# Fitting a minibinder to a bacterial UPF0178 protein

The site on the bacterial UPF0178 protein C4518_17250 posed a mixed chemical problem. A helical face bearing leucines and valine lay among charged side chains and glycine- and proline-rich loop segments, so a partner had to cover nonpolar surface while accommodating polar groups that are costly to strip of water.

Target sequence: MLHIFVDADACPVKQEVYRVASRYSLDVTLVANARMRIPDERGIKLQIVNNGTNAADDWIVEHVQPLDIVVTADIPLASRCLKKGARAIRPTGKPFTENNIGDTLAVRDLLSDLRGAGEITGGPPPLKRQDRSRFLQQLDEMIQSILRNPLNTTNKEQGPSDEWTSQ

Starting 70-residue binder: QEDFLEREELERLYEEFRRLAGPEDERQLRIVERFLEEEYDPDDDEDYYNLLQILRALIKAAERRRRRRQ

This is the structural model for those sequences.
């Protein structure tokens, strides 16, 4: 069943995730290093992890399954999840894809290098209200694509034909 | 509209950097070129902002190197 994982410590769109997940009756696990308030609803869970540097990332990668969705802005986490056949989406609503993840990382590394050298002094733009609407629309579209897409056949064994195998 | 003009501005800045660039800039040129061609999203203000900052910084650095050599 499709499951949504949220890297919760820095996610500004938790309410939007709950809204869309409720619409499709999908389970949500928020992963965080500290206790936080979550809705008292069936299917919404908080997983608390250690304060280790990558503990939330490691937990999510360990539990994510093919076609699950991960909400994160963290490029290394998204890359690891994509390699497991999951989908990944930014809080802005822009999906991570295998095509864009390498180029996205290269741009972020270049930005970091230029900032470290003092060539860039601005911070990232703030999340705007229109970004929340885009996130809702894009997450909804991503879920619909997964639920309607026959890609579910990629993980299916040849069920009846396995009968001839030994044992 | 504004998204169309933003992309044109980034492409113009890319070409300006390309003209100023030396061999030491080839990786940065490829990174920016590939992102503009493959991943740039006109509906994502972050993409425009990030590339604008990158290209302005790269042009300024290339101009400084040229002045030092001259």

Nothing was assayed; all structures and effects on binding were model predictions. Each mutant was made from, and compared with, the baseline, the best design up to that point.

## p.Arg34Tyr + p.Glu46Leu + p.Ala57Glu

The predicted outcome was a large loss of affinity, with no reliable binding arrangement. Binder Arg34 had formed a salt bridge with target Asp103, which tyrosine cannot do, while binder Glu46 had lacked a steady partner. Binder Ala57, in helix 3, had rested against target Leu114, Glu119 and Ile120, where a carboxylate may have been crowded or repelled.

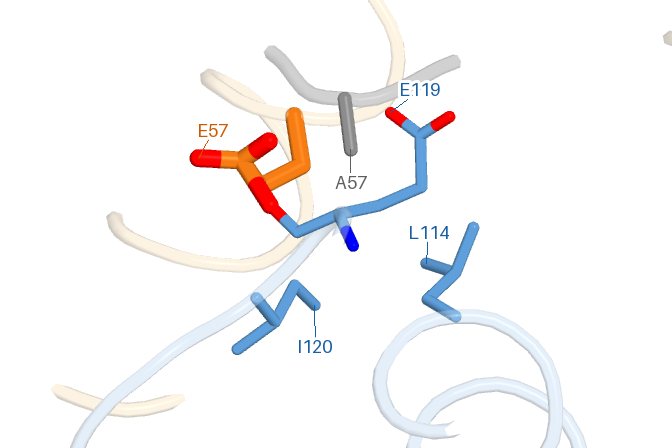
The p.Ala57Glu replacement beside target Leu114, Glu119 and Ile120, with the old side chain gray, the new one orange and target residues blue. Each close-up shows one of several predicted models, with close polar atoms joined by dashes; only those that persist from model to model count as bonds in the text.

## p.Asp45Pro + p.Lys60Arg + p.Glu63Lys

Modelled binding was on par with the baseline, which was retained. Proline at binder position 45 gave up a salt bridge to target Lys128, whereas binder Arg60 gained a hydrogen bond to the backbone of target Glu119. These effects may have cancelled. Binder position 63 remained unengaged.

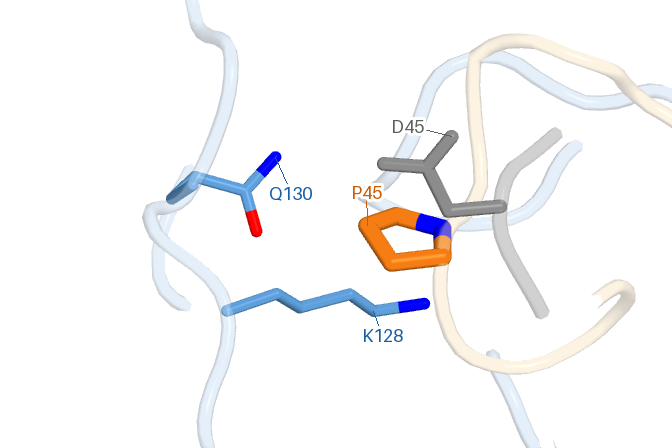
The p.Asp45Pro replacement with target Lys128 and Gln130.

## p.Phe35Ile + p.Ile54Leu + p.Ala57Asp

Predicted affinity fell sharply, and the mutant could not be placed confidently. Binder Phe35, in helix 2, had covered target Thr104 and Val107, and binder Ile54 had met target Leu110, Leu111 and Leu114. Reshaping either could have spoiled the fit, as could the acid at position 57.

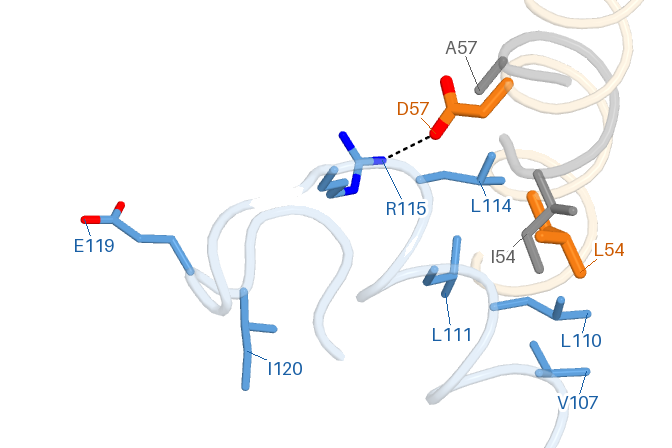
The p.Ile54Leu and p.Ala57Asp replacements with target Leu110, Leu111, Leu114 and Glu119.

## p.Asp41Glu + p.Glu46Val + p.Asn50Lys

These changes seemed to hurt predicted binding badly, leaving the docking uncertain. Binder loop residue Asp41 had touched target Lys94 and paired with Arg134, and binder Asn50 had lain against target Leu111. A long cationic chain beside that leucine was one plausible liability.

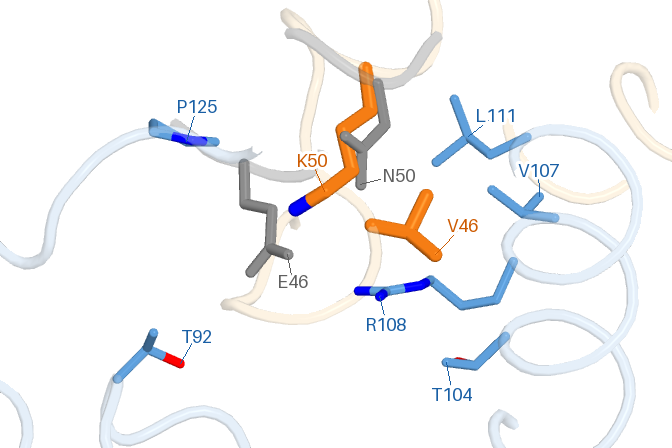
The p.Glu46Val and p.Asn50Lys replacements, overlaid on the earlier design's pose, with target Thr92, Arg108 and Leu111.

## p.Glu46Tyr + p.Asn50Leu + p.Ala57Lys

The model predicted a large loss of affinity and found no dependable complex. Binder position 57 had now carried either charge in poorly ranked mutants, suggesting a problem of size or burial beside target Leu114 and Ile120. The accompanying replacements prevented a firm assignment.

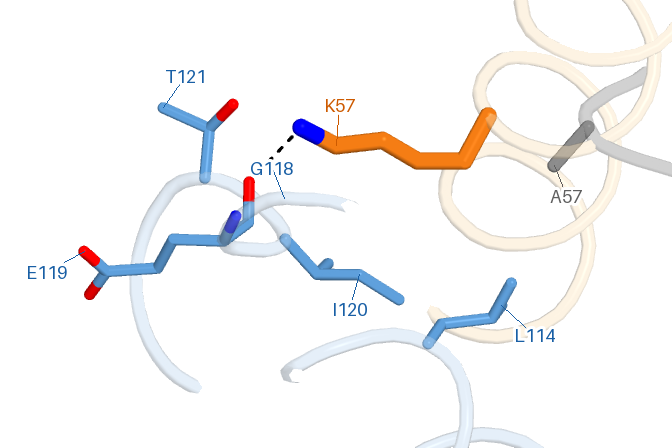
The p.Ala57Lys replacement with target Leu114, Glu119 and Ile120.

## p.Glu38Asp + p.Asn50Phe + p.Arg64Thr

Computed binding was worse than the baseline's, again without a trustworthy pose. Binder Glu38 had only grazed target Asp103, but threonine could not reproduce the salt bridge from binder Arg64 to target Glu119. Phenylalanine, like lysine and leucine, may have fitted the space beside target Leu111 less well than compact Asn50.

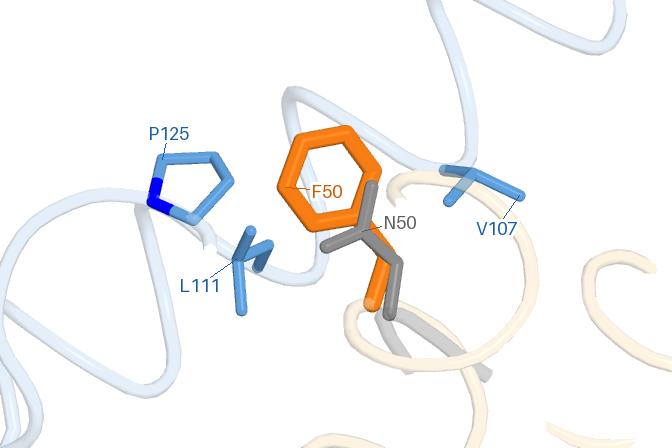
The p.Asn50Phe replacement with target Val107, Leu111 and Pro125.

## p.Asp43Glu

Predicted affinity stayed about the same, and the replacement was not kept. Binder loop residue Asp43 had scarcely reached target Arg134, while the longer glutamate formed a salt bridge and a backbone hydrogen bond there. Exposed ion pairs compete with water, which may explain the lack of benefit.

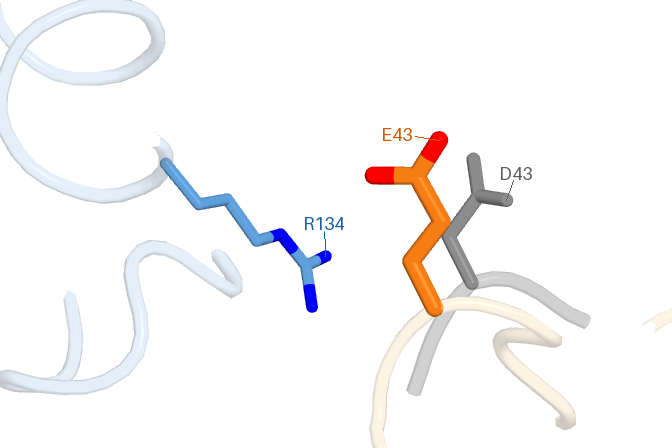
The p.Asp43Glu replacement with target Arg134.

## p.Glu39Asp + p.Ala57Leu + p.Arg64Ser

This combination appeared to weaken modelled binding. Binder Asp39, in helix 2, kept the backbone hydrogen bond to target Lys94, but lost glutamate's hydrogen bond to target Asn100 and approached the like-charged Asp103. Binder Leu57 still touched target Leu114 and Ile120, while Ser64 surrendered the salt bridge to target Glu119.

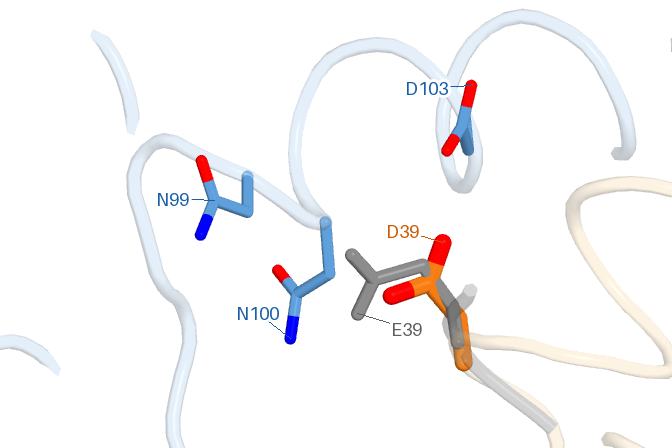
The p.Glu39Asp replacement with target Asn99, Asn100 and Asp103.

## p.Glu38Asn + p.Glu39Asp + p.Ala61Ile

The predicted result was a gain of affinity, and this mutant became the baseline. Neutral binder Asn38 hydrogen-bonded to target Asp103, plausibly relieving repulsion between acids. Binder Asp39 now formed a salt bridge with target Lys94 and a hydrogen bond with Thr104. Binder Ile61 reached target Glu119, which alanine had not. The individual contributions were not separated.

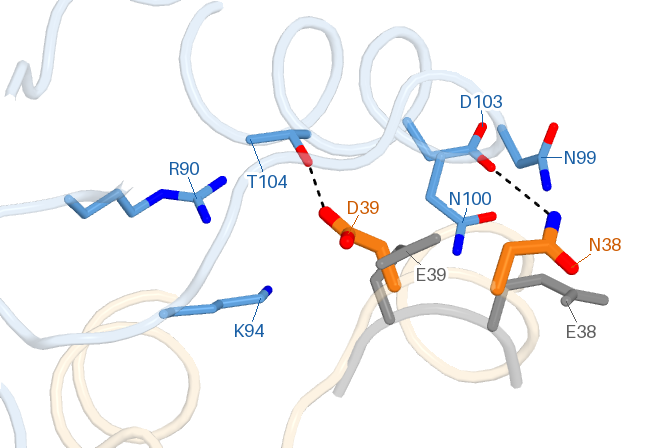
The p.Glu39Asp and p.Glu38Asn replacements with target Lys94, Asn100, Asp103 and Thr104.

## p.Ile54Val

Modelled binding matched the baseline's, and isoleucine was retained. Although a carbon smaller, binder Val54 still met target Leu110, Leu111 and Leu114, suggesting that either β-branched side chain could cover this patch.

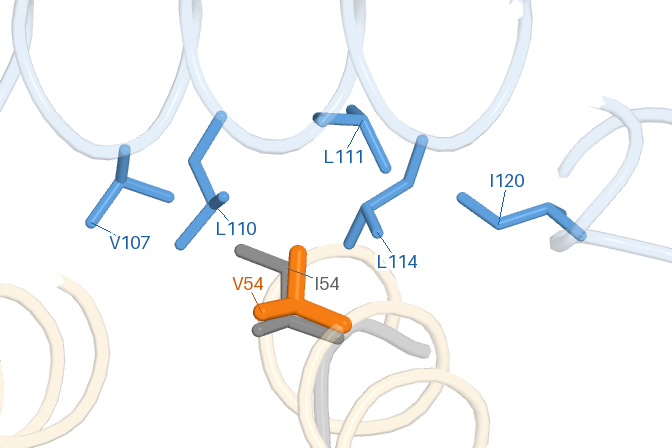
The p.Ile54Val replacement with target Leu110, Leu111 and Leu114.

## p.Asp41Asn + p.Ile54Val + p.Ile61Met

Predicted affinity dropped steeply. Neutral binder Asn41 lost the contact with target Lys94 and the salt bridge to Arg134. Binder Val54 kept its leucine neighbours, and Met61 touched target Leu114 as well as Glu119. Since valine alone had been tolerated, the lost charge was the likeliest cause, though methionine could not be excluded.

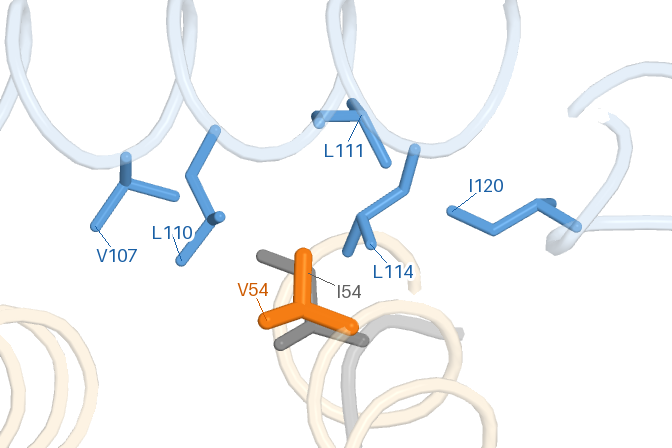
The p.Ile54Val replacement with target Val107, Leu110, Leu111 and Leu114.

## p.Glu46Leu

This change seemed to help predicted binding and entered the baseline. At the start of helix 3, binder Glu46 had brushed target Thr92 and Arg108, and leucine merely skimmed target Pro125, so contacts did not explain the gain. Its earlier appearance in a poor mutant had evidently said little about the replacement itself.

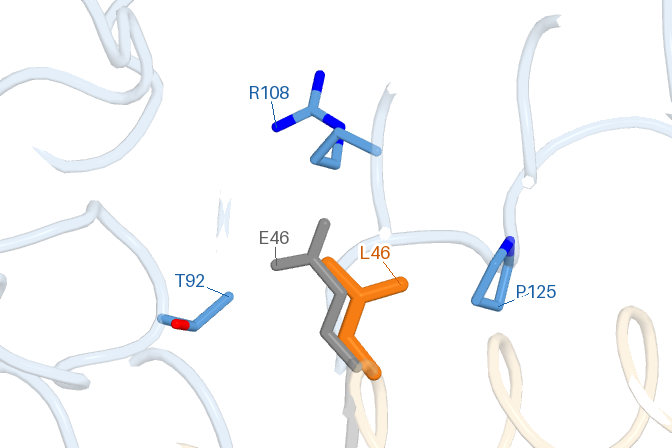
The p.Glu46Leu replacement with target Thr92, Arg108 and Pro125.

## p.Asp41Glu

The predicted outcome was a loss of affinity. Binder Glu41 preserved the contacts with target Lys94 and Arg134, but nearby binder Asp44 lost its hydrogen bond to target Thr92. The extra methylene may have shifted the loop. Together with the asparagine mutant, this suggested that both length and charge mattered.

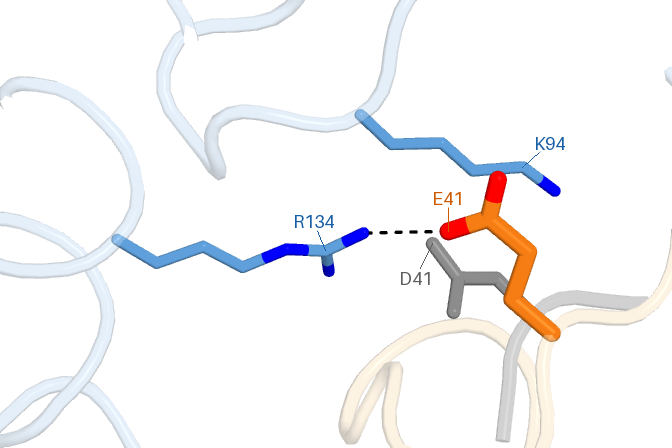
The p.Asp41Glu replacement with target Lys94 and Arg134.

## p.Asp39Glu

Computed binding was far worse than the baseline's. The restored binder glutamate actually added a salt bridge to target Arg90 and a hydrogen bond to Asn100, although binder Ala57 lost touch with target Ile120. The richer contacts did not account for the decline; the longer chain may have been strained or costly to desolvate.

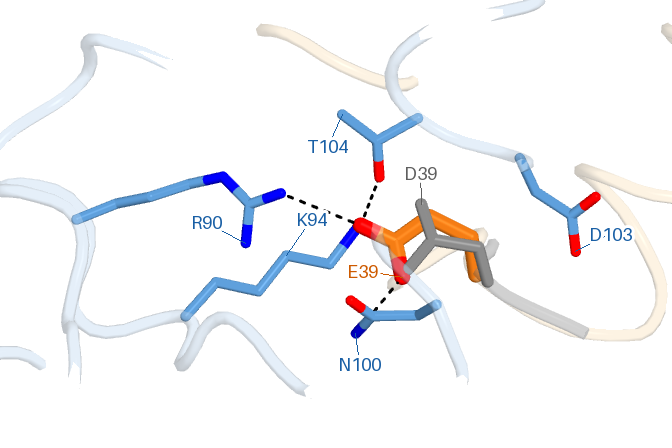
The p.Asp39Glu replacement with target Arg90, Lys94, Asn100 and Thr104.

## p.Asp3Ala + p.Asp45Pro + p.Tyr49Trp

Predicted affinity rose, and all three replacements were carried forward. Binder Tyr49 had touched target Pro125 and hydrogen-bonded to the Gly123 backbone. Tryptophan instead spread along target Gly122, Gly123, Pro124 and Pro125, a surface suited to a broad ring. Binder Pro45 gave up the bridge to target Lys128 but removed a charge near the similarly acidic Asp131. Binder position 3, in helix 1, stayed outside the interface. No replacement could be credited alone.

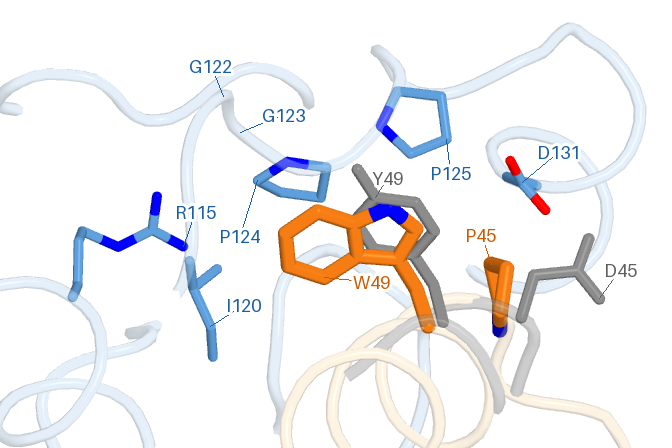
The p.Tyr49Trp and p.Asp45Pro replacements with target Gly122, Gly123, Pro124, Pro125 and Asp131.

## p.Asp39Gly

The change appeared to strengthen modelled binding and was kept. Binder Gly39 retained only the backbone hydrogen bond to target Lys94. Elsewhere, binder Phe35 reached target Asp103 and binder Asp44 paired with target Arg90, while Ala57 drew away from target Leu114 and Glu119. Removing the side chain may have let the binder settle differently, consistent with glycine outranking aspartate and aspartate outranking glutamate in the single replacements.

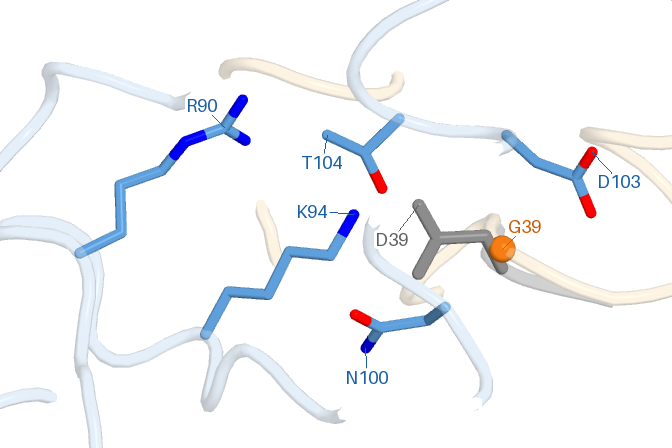
The p.Asp39Gly replacement with target Arg90, Lys94, Asn100, Asp103 and Thr104.

## What the target asked of a binder

The p.Asp39Gly mutant was the best design overall, with a confidently modelled interface and far better predicted binding than the start. Relative to that start, it carried p.Asp3Ala + p.Glu38Asn + p.Glu39Gly + p.Asp45Pro + p.Glu46Leu + p.Tyr49Trp + p.Ala61Ile.

Final sequence: QEAFLEREELERLYEEFRRLAGPEDERQLRIVERFLENGYDPDDPLDYWNLLQILRALIKIAERRRRRRQ

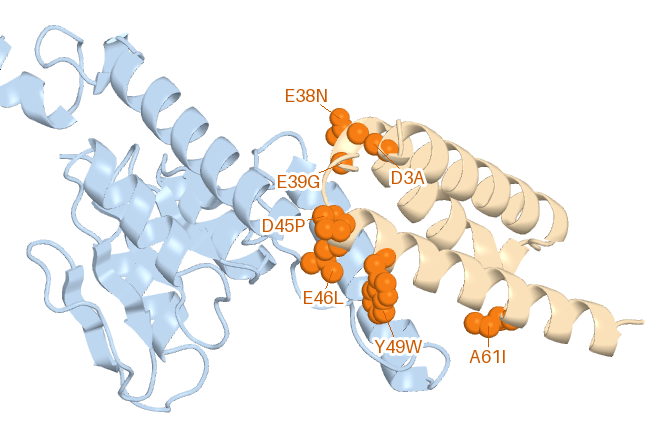
The final complex, with the target pale blue, the binder pale orange and side chains that differ from the start as orange spheres.

The predictions favored a nonpolar centre, with binder Ile31, Phe35, Ile54 and Leu58 covering target Val107, Leu110, Leu111 and Leu114; valine also served at position 54. Around it, single replacements supported leucine at binder position 46, glycine at 39, and aspartate at 41 facing target Lys94 and Arg134.

With less isolated evidence, the predictions favored binder Trp49 on the target's glycine-proline loop, Arg34 and neutral Asn38 beside target Asp103, and Ile61 and Arg64 beside target Glu119. They disfavored glutamate at binder positions 39 and 41 and, though only in combinations, bulkier or charged residues in place of Asn50 and Ala57. At this site, compact side chains often fared better than longer ones, even when the longer ones made more polar contacts.